# Minibinder replacements against a Brassica TF-B3 domain protein

The target is a TF-B3 domain-containing protein from Brassica, and the sequence used may represent just one of its domains.

Target sequence: MANSPLHSPINPHFFQPLLPGFTNHLDIPVAFFLKHLERNNKRKTAKLRSDASETTWRVEIDGQRLSDGWEDFAVGHDLRLGDIVIFRHEGELVFHVTALGPSCSEIQYGGYSDEEEDKKGKS

Starting design, a 63-residue helical minibinder: NREFEAFKKEIERLQNEFPSASPKEIRKLIKRLERLIEKFSGEYRAIFKRLKIIFELLLKEFQ

The predicted pose of the binder on its target:
Amino acid sequence: MANSPLHSPINPHFFQPLLPGFTNHLDIPVAFFLKHLERNNKRKTAKLRSDASETTWRVEIDGQRLSDGWEDFAVGHDLRLGDIVIFRHEGELVFHVTALGPSCSEIQYGGYSDEEEDKKGKS
Amino acid sequence: NREFEAFKKEIERLQNEFPSASPKEIRKLIKRLERLIEKFSGEYRAIFKRLKIIFELLLKEFQ
């Protein structure tokens, strides 16, 4: 049984590659917006969650983009150019967000590289 | 720039098909990504390679 945040067959997903300027806002793909979000045609607050943080991140949806609050999420998760983010809509503007780095594995914070001093140095 | 505009069109096309894709549809997207990887270079190619890996991981979650 899959517990991966990358997959939920009953919940809609979208992905967005992170391109220059991504810290200012995140565009929501138009087809996703029209199908799943357009009935909320006024400015709304989304709640973003991730496996990397216990904090719920409040982000404004303004038109077809994540705006105020998105930069805090991006900085807090150390998102970088070329990463891909996957949003799973859990209903009521709650999204679980998975960020995938250059190796396309879920971001892991420490513990898997050769490091001396603080970690045993075995690769 | 024309490569960037073509890249954006292909990303939007993938994004339109992704949200509810079945395993069969994900396999089609992977094949399209294989062709896109051959057509694009630099960072655009890298992004398509990453997307292919992501879609392959999603297929494994379906079994």

The site centers on a target strand running from His13 to Pro17, with Ile84 and Ile86 on another strand and a loop carrying Leu100, Pro102 and Cys104. The binder covers it with helices 1 and 3 and the loop after helix 1. All structures here are predicted, and each verdict on binding comes from computed assessments of their interfaces, not from measurement.

Every mutant is compared with the working design, the best so far. All replacements are in the binder.

## F7Y

Binder Phe7, in helix 1, packs against target Leu19. Its replacement with tyrosine is expected to hurt. Tyr7 still touches Leu19, so the contacts leave the loss unexplained, although a hydroxyl may be unwelcome beside a nonpolar partner. Phe7 stays.

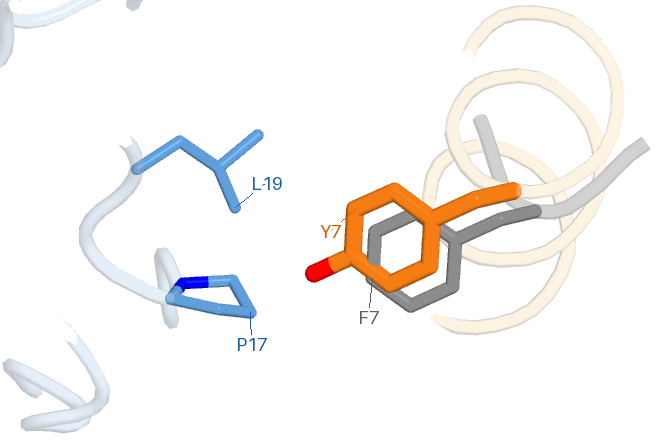
F7Y near target Pro17 and Leu19, with the old side chain in gray, the new one in orange and target residues in blue. In every panel, a dashed line is a polar contact in that particular model; the text goes by what most predictions agree on, which may be fewer bonds.

## K60A and F62L

Both positions lie late in helix 3, where Lys60 has no consistent target contact and Phe62 only grazes target His7 and Pro9. The pair is expected to help, and this mutant becomes the working design. Neither new residue holds a contact, so the interface offers no clear reason, and neither replacement can be credited alone.

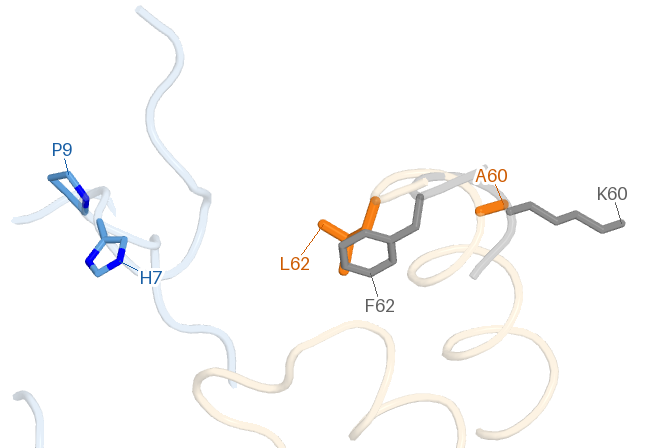
F62L and K60A, with target His7 and Pro9.

## L51K and F55W

In helix 3, binder Leu51 rests on target Phe15 and Ile84, and binder Phe55 also meets Phe15. Replacing them with lysine and tryptophan is expected to hurt badly, and both are dropped. No reliable pose emerges. Burying a charge in this hydrophobic patch or crowding it with a larger ring could each be responsible.

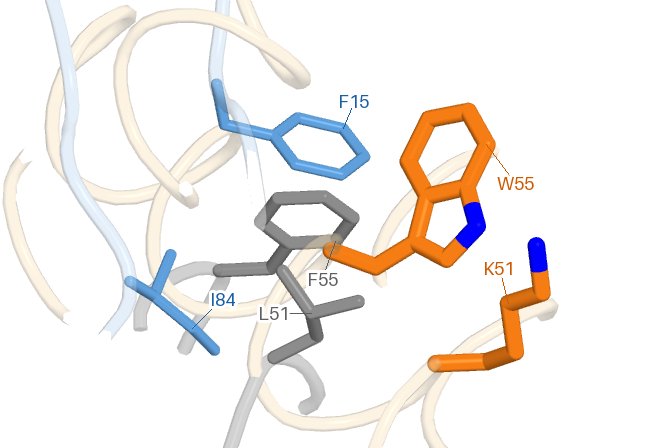
L51K and F55W laid onto the earlier design's pose, with target Phe15 and Ile84.

## F18L

Binder Phe18, at the end of helix 1, lies against target His13, Phe14 and Phe15. Leucine here is expected to hurt considerably. The binder shifts, and Leu18 reaches only Phe15. A branched side chain may fit this aromatic stretch less well than a flat ring, and Phe18 is kept.

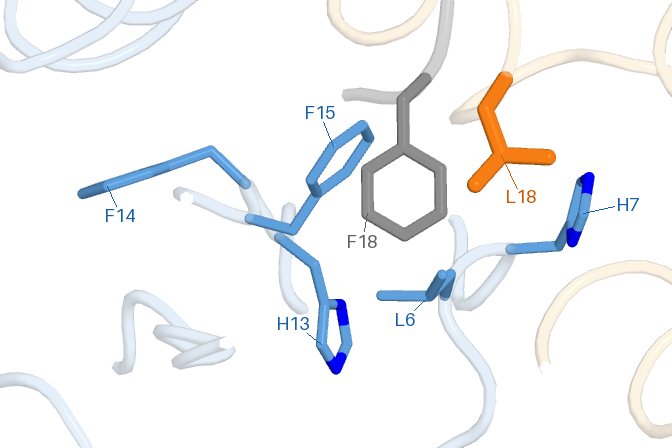
F18L, with target Leu6, His7, His13, Phe14 and Phe15.

## F18S

The same ring on target His13, Phe14 and Phe15 now gives way to small, polar serine. This is expected to make little difference, and the working design stands. Ser18 merely brushes Phe15, while binder Arg50 and Ile53 lose target Cys104. The contacts do not explain why serine is tolerated, but lost ring packing alone evidently cannot account for the leucine result.

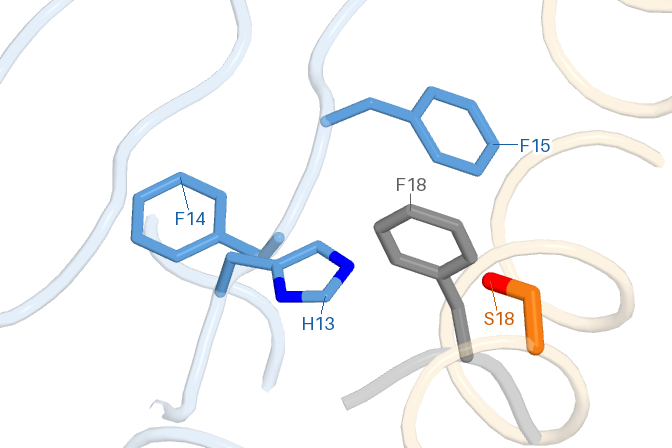
F18S, with target His13, Phe14 and Phe15.

## Q15I and F18M

Binder Gln15, in helix 1, hydrogen-bonds to target Gln16 and the Phe15 backbone, and packs on Phe15 and Pro29. It becomes isoleucine, while Phe18, along the same target strand, becomes methionine. The combination is expected to hurt severely and is set aside, with no dependable pose. Isoleucine cannot make those side-chain hydrogen bonds, but either replacement could be at fault.

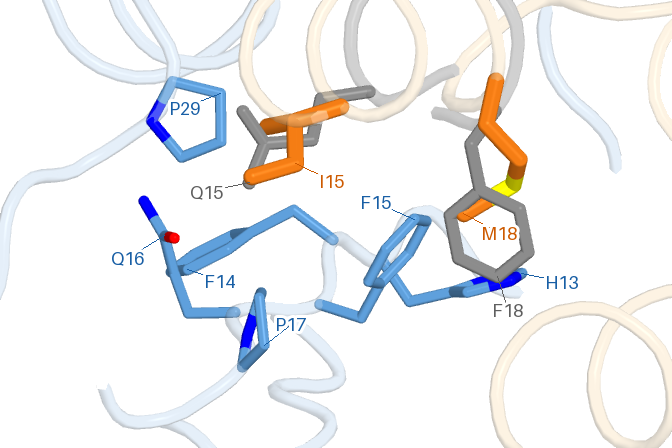
Q15I and F18M, with the target strand from His13 to Pro17, and Pro29.

## S20D and L58F

Neither binder Ser20, in the loop after helix 1, nor Leu58, in helix 3, keeps steady contact with the target. Aspartate and phenylalanine here are expected to help, and both enter the working design.

Asp20 forms a salt bridge with target Lys35 and a hydrogen bond with His36. Phe58 packs against target His13 and Ile86, although binder Arg50 loses Ile84. Charge pairing and added nonpolar coverage are both plausible contributors, and this mutant cannot separate them.

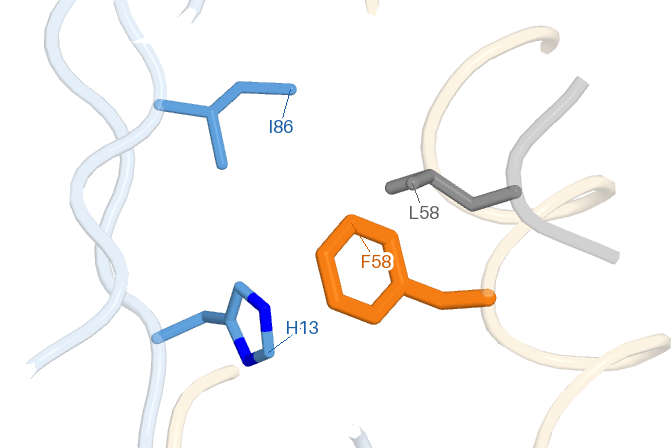
L58F, with target His13 and Ile86.

## L51M

Binder Leu51, which spans target Phe15 and Ile84, is replaced by methionine. The mutant is expected to hurt binding, so leucine stays. Met51 keeps Phe15 but loses Ile84, and binder Leu14 also comes off Phe15. Leucine's branched shape probably fills this space better than a flexible, unbranched chain.

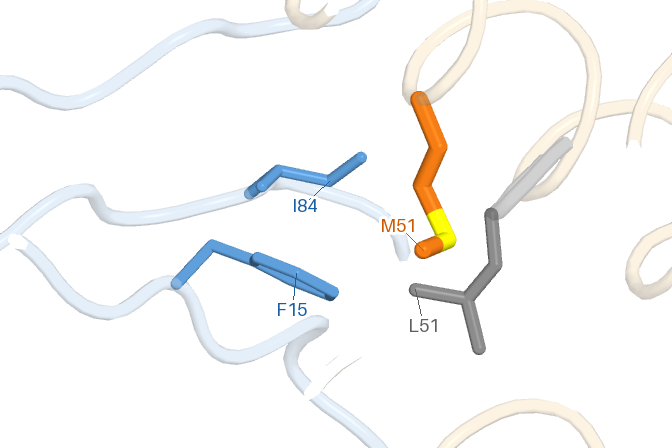
L51M, with target Phe15 and Ile84.

## R50M

Binder Arg50, in helix 3, currently packs on target Pro102. Methionine is expected to help and is carried forward. Met50 retains Pro102 and adds target Ile84, Leu100 and Gly101. In this setting, an uncharged, flexible side chain appears to settle more fully onto the largely nonpolar surface.

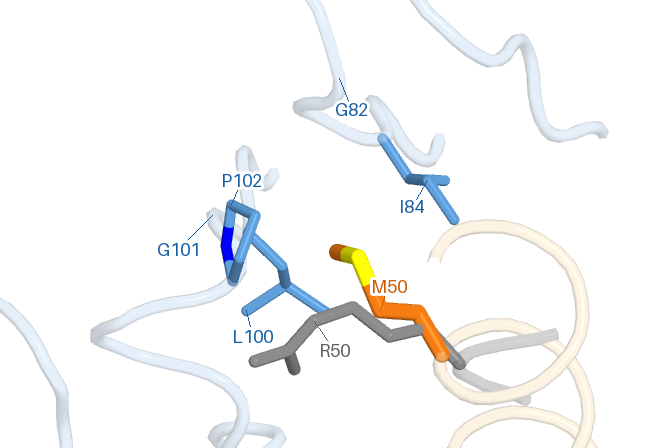
R50M, with target Gly82, Ile84, Leu100, Gly101 and Pro102.

## L57A

Binder Leu57, in helix 3, has no persistent target partner at this stage. Trimming it to alanine is expected to be roughly neutral, and leucine is retained. The pose moves, but Ala57 likewise makes no steady contact, consistent with a position that contributes little here.

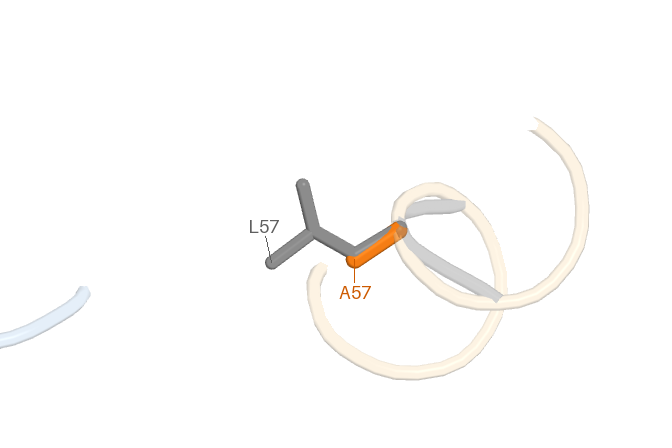
L57A, with the old binder laid onto the new pose and no target residue close enough to draw.

## Q15S

Binder Gln15 packs on target Phe15 and Pro29 and hydrogen-bonds to Gln16 and the Phe15 backbone. Shortening it to serine is expected to help, giving a new working design.

Ser15 keeps the packing without those hydrogen bonds. Nearby, binder Asn16 gains a hydrogen bond to the backbone of target Val30, and binder Pro19 meets target Phe14. In helix 3, Ile53 gains target Cys104 while Met50 loses Leu100. The benefit may come from a small adjustment in how the neighbors sit.

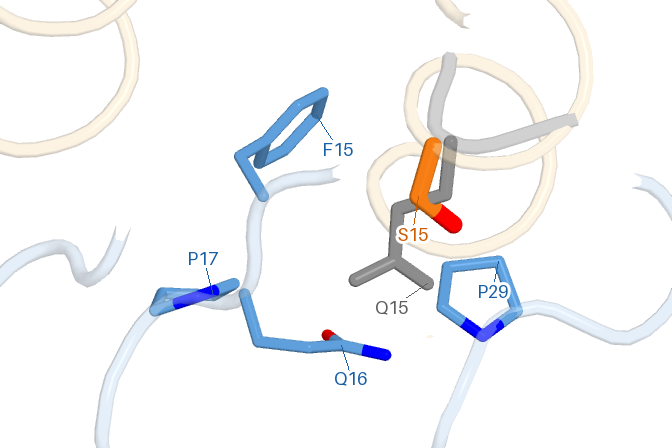
Q15S, with target Phe15, Gln16, Pro17 and Pro29.

## I54F and L62I

In helix 3, Ile54 covers target Ile84, Ile86 and Leu100, and Leu62 now touches target Pro9. Phenylalanine and isoleucine in their places are expected neither to help nor to hurt much, and are not adopted.

The binder repositions, with Phe54 trading Ile84 for target Phe15, and Ile62 moving to target Ile10. Binder Ile47 gains target Gly82, but Met50 and Ile53 lose Cys104, and Leu57 loses the target Leu6 it had acquired. Gains and losses may roughly cancel.

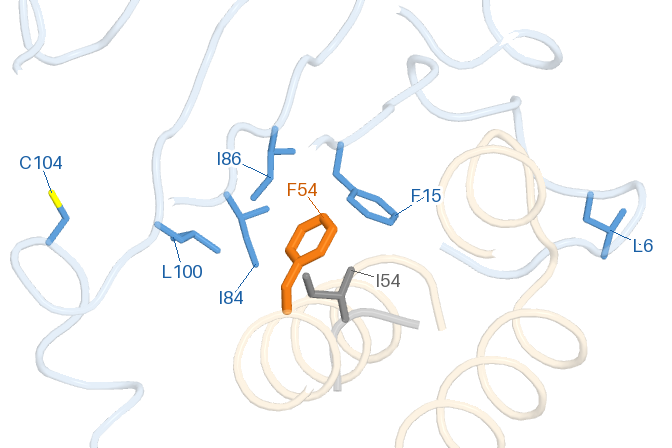
I54F, with target Leu6, Phe15, Ile84, Ile86, Leu100 and Cys104.

## M50R

Binder Met50, now against target Ile84, Gly101, Pro102 and Cys104, reverts to arginine. Little change is expected, and methionine stays. Arg50 packs on Pro102 and hydrogen-bonds to the backbone of target Gly82, which may offset the lost packing. Methionine's earlier advantage therefore seems to depend on the surrounding design.

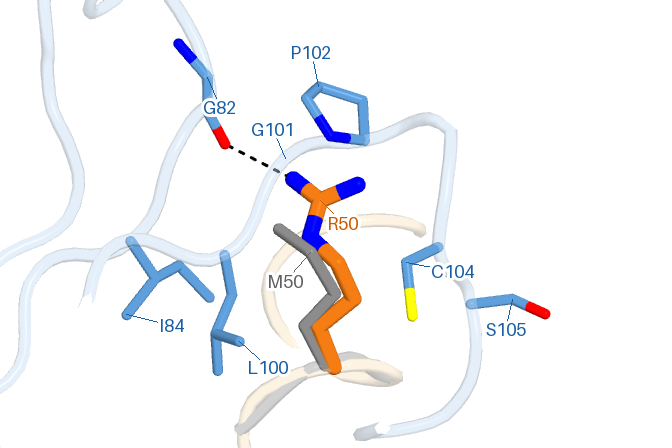
M50R, with target Gly82, Ile84, Leu100, Gly101, Pro102, Cys104 and Ser105.

## S15E and I26L

Binder Ser15 touches target Phe15 and Pro29, while Ile26, in helix 2, has no regular target contact. Glutamate and leucine together are expected to leave binding about the same, and neither is kept. Glu15 preserves the packing and hydrogen-bonds to target Gln16, binder Phe18 regains target Phe14, and Leu26 stays off the interface. Small size is apparently not a strict requirement at position 15.

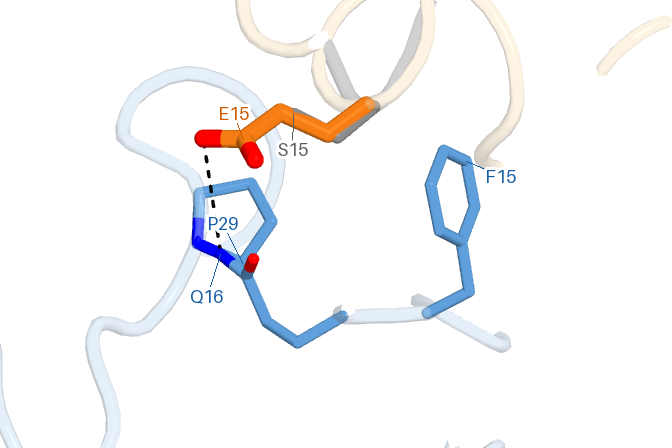
S15E, with target Phe15, Gln16 and Pro29.

## D20E and L57N

Binder Asp20 pairs with target Lys35 and His36, and binder Leu57 rests on target Leu6. Replacing them with glutamate and asparagine is expected to hurt greatly, so both are discarded.

Glu20 still touches Lys35 but makes neither the salt bridge nor the His36 hydrogen bond. Asn57 has no lasting contact, and binder Phe58 also loses Leu6. The longer acid may misplace its charge, and the polar amide may disrupt nonpolar packing, but their shares are unknown.

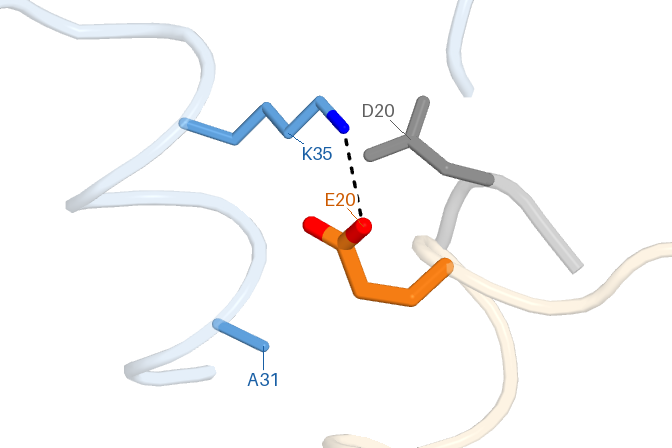
D20E, with the old binder laid onto the new pose beside target Ala31 and Lys35.

## F18L in the updated design

Binder Phe18 now packs on target His13 and Phe15, and leucine is tried in this setting. It is again expected to hurt heavily and is rejected. Leu18 keeps only Phe15, binder Ile53 loses target Cys104, and binder Leu57 and Phe58 lose Leu6. Given serine's earlier tolerance, leucine's particular shape may be disturbing how the whole binder sits.

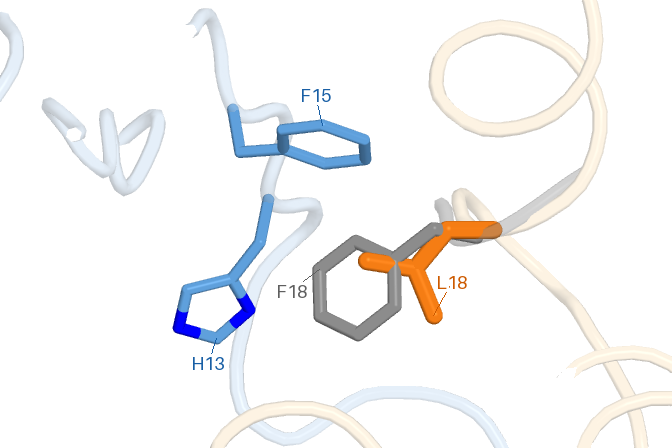
F18L, with target His13 and Phe15.

## F7W and E61V

Binder Phe7 contacts target Leu19, and Glu61, near the end of helix 3, lies on target Pro9. Tryptophan and valine here are expected to hurt sharply, leaving the working design unchanged. The complex has no trustworthy pose. Tryptophan may be too bulky, and valine is a poor helix former, but neither is tested alone.

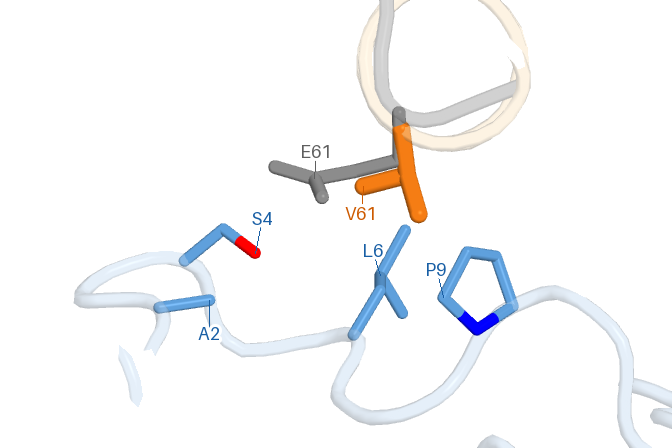
E61V laid onto the earlier design's pose, with target Ala2, Ser4, Leu6 and Pro9.

## F18I and M50F

Binder Phe18, on target His13 and Phe15, becomes isoleucine, and Met50, on target Ile84, Gly101, Pro102 and Cys104, becomes phenylalanine. This mutant is expected to hurt a great deal and is not kept. Its placement on the target is uncertain. Another branched residue at 18 could be the cause, as could a rigid ring where flexible chains have fitted.

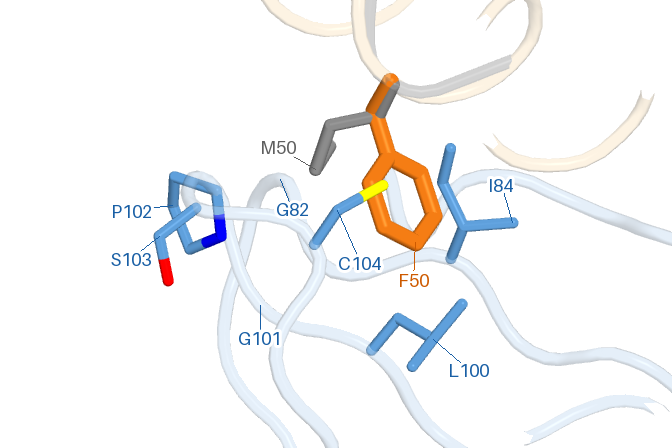
M50F laid onto the earlier design's pose, with target Gly82, Ile84 and the loop from Leu100 to Cys104.

## The final design

The best design overall carries Q15S, S20D, R50M, L58F, K60A and F62L. It is predicted to bind far better than the start, and its interface is modelled with confidence.

Final sequence: NREFEAFKKEIERLSNEFPDASPKEIRKLIKRLERLIEKFSGEYRAIFKMLKIIFELFLAELQ

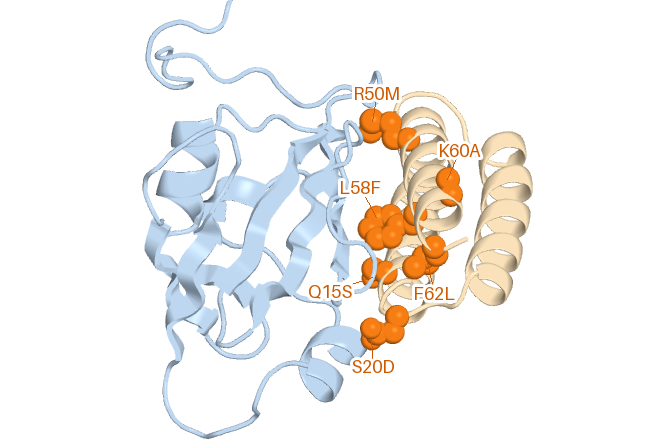
The final complex, with the target in pale blue, the binder in pale orange and side chains that differ from the start as orange spheres.

## What this target wants from a binder

The predictions favor close hydrophobic packing around target Phe15, Ile84 and Ile86, supplied by binder Leu14, Phe18, Leu51, Ile54 and Phe55. Leucine is preferred to methionine at 51. Phenylalanine is preferred to leucine at 18, although serine is an unexplained exception to any simple packing rule. At the edge, binder Ile11 and Ile47 cover target Pro17, and phenylalanine at 7 suits Leu19 better than tyrosine does.

Position 50 accepts a long, flexible side chain beside target Pro102, with methionine matching or beating arginine. Serine is favored over glutamine at 15, with neighboring Asn16 hydrogen-bonding to the target backbone at Val30 and Ala31. The predictions also favor, as a pair, aspartate at 20 facing target Lys35 and His36 and phenylalanine at 58, which ends up against target Leu6, Pro9 and His13.

The clearest replacements to avoid are F18L, L51M and F7Y. The predictions also strongly disfavor L51K with F55W, Q15I with F18M, D20E with L57N, F7W with E61V, and F18I with M50F, though only as combinations.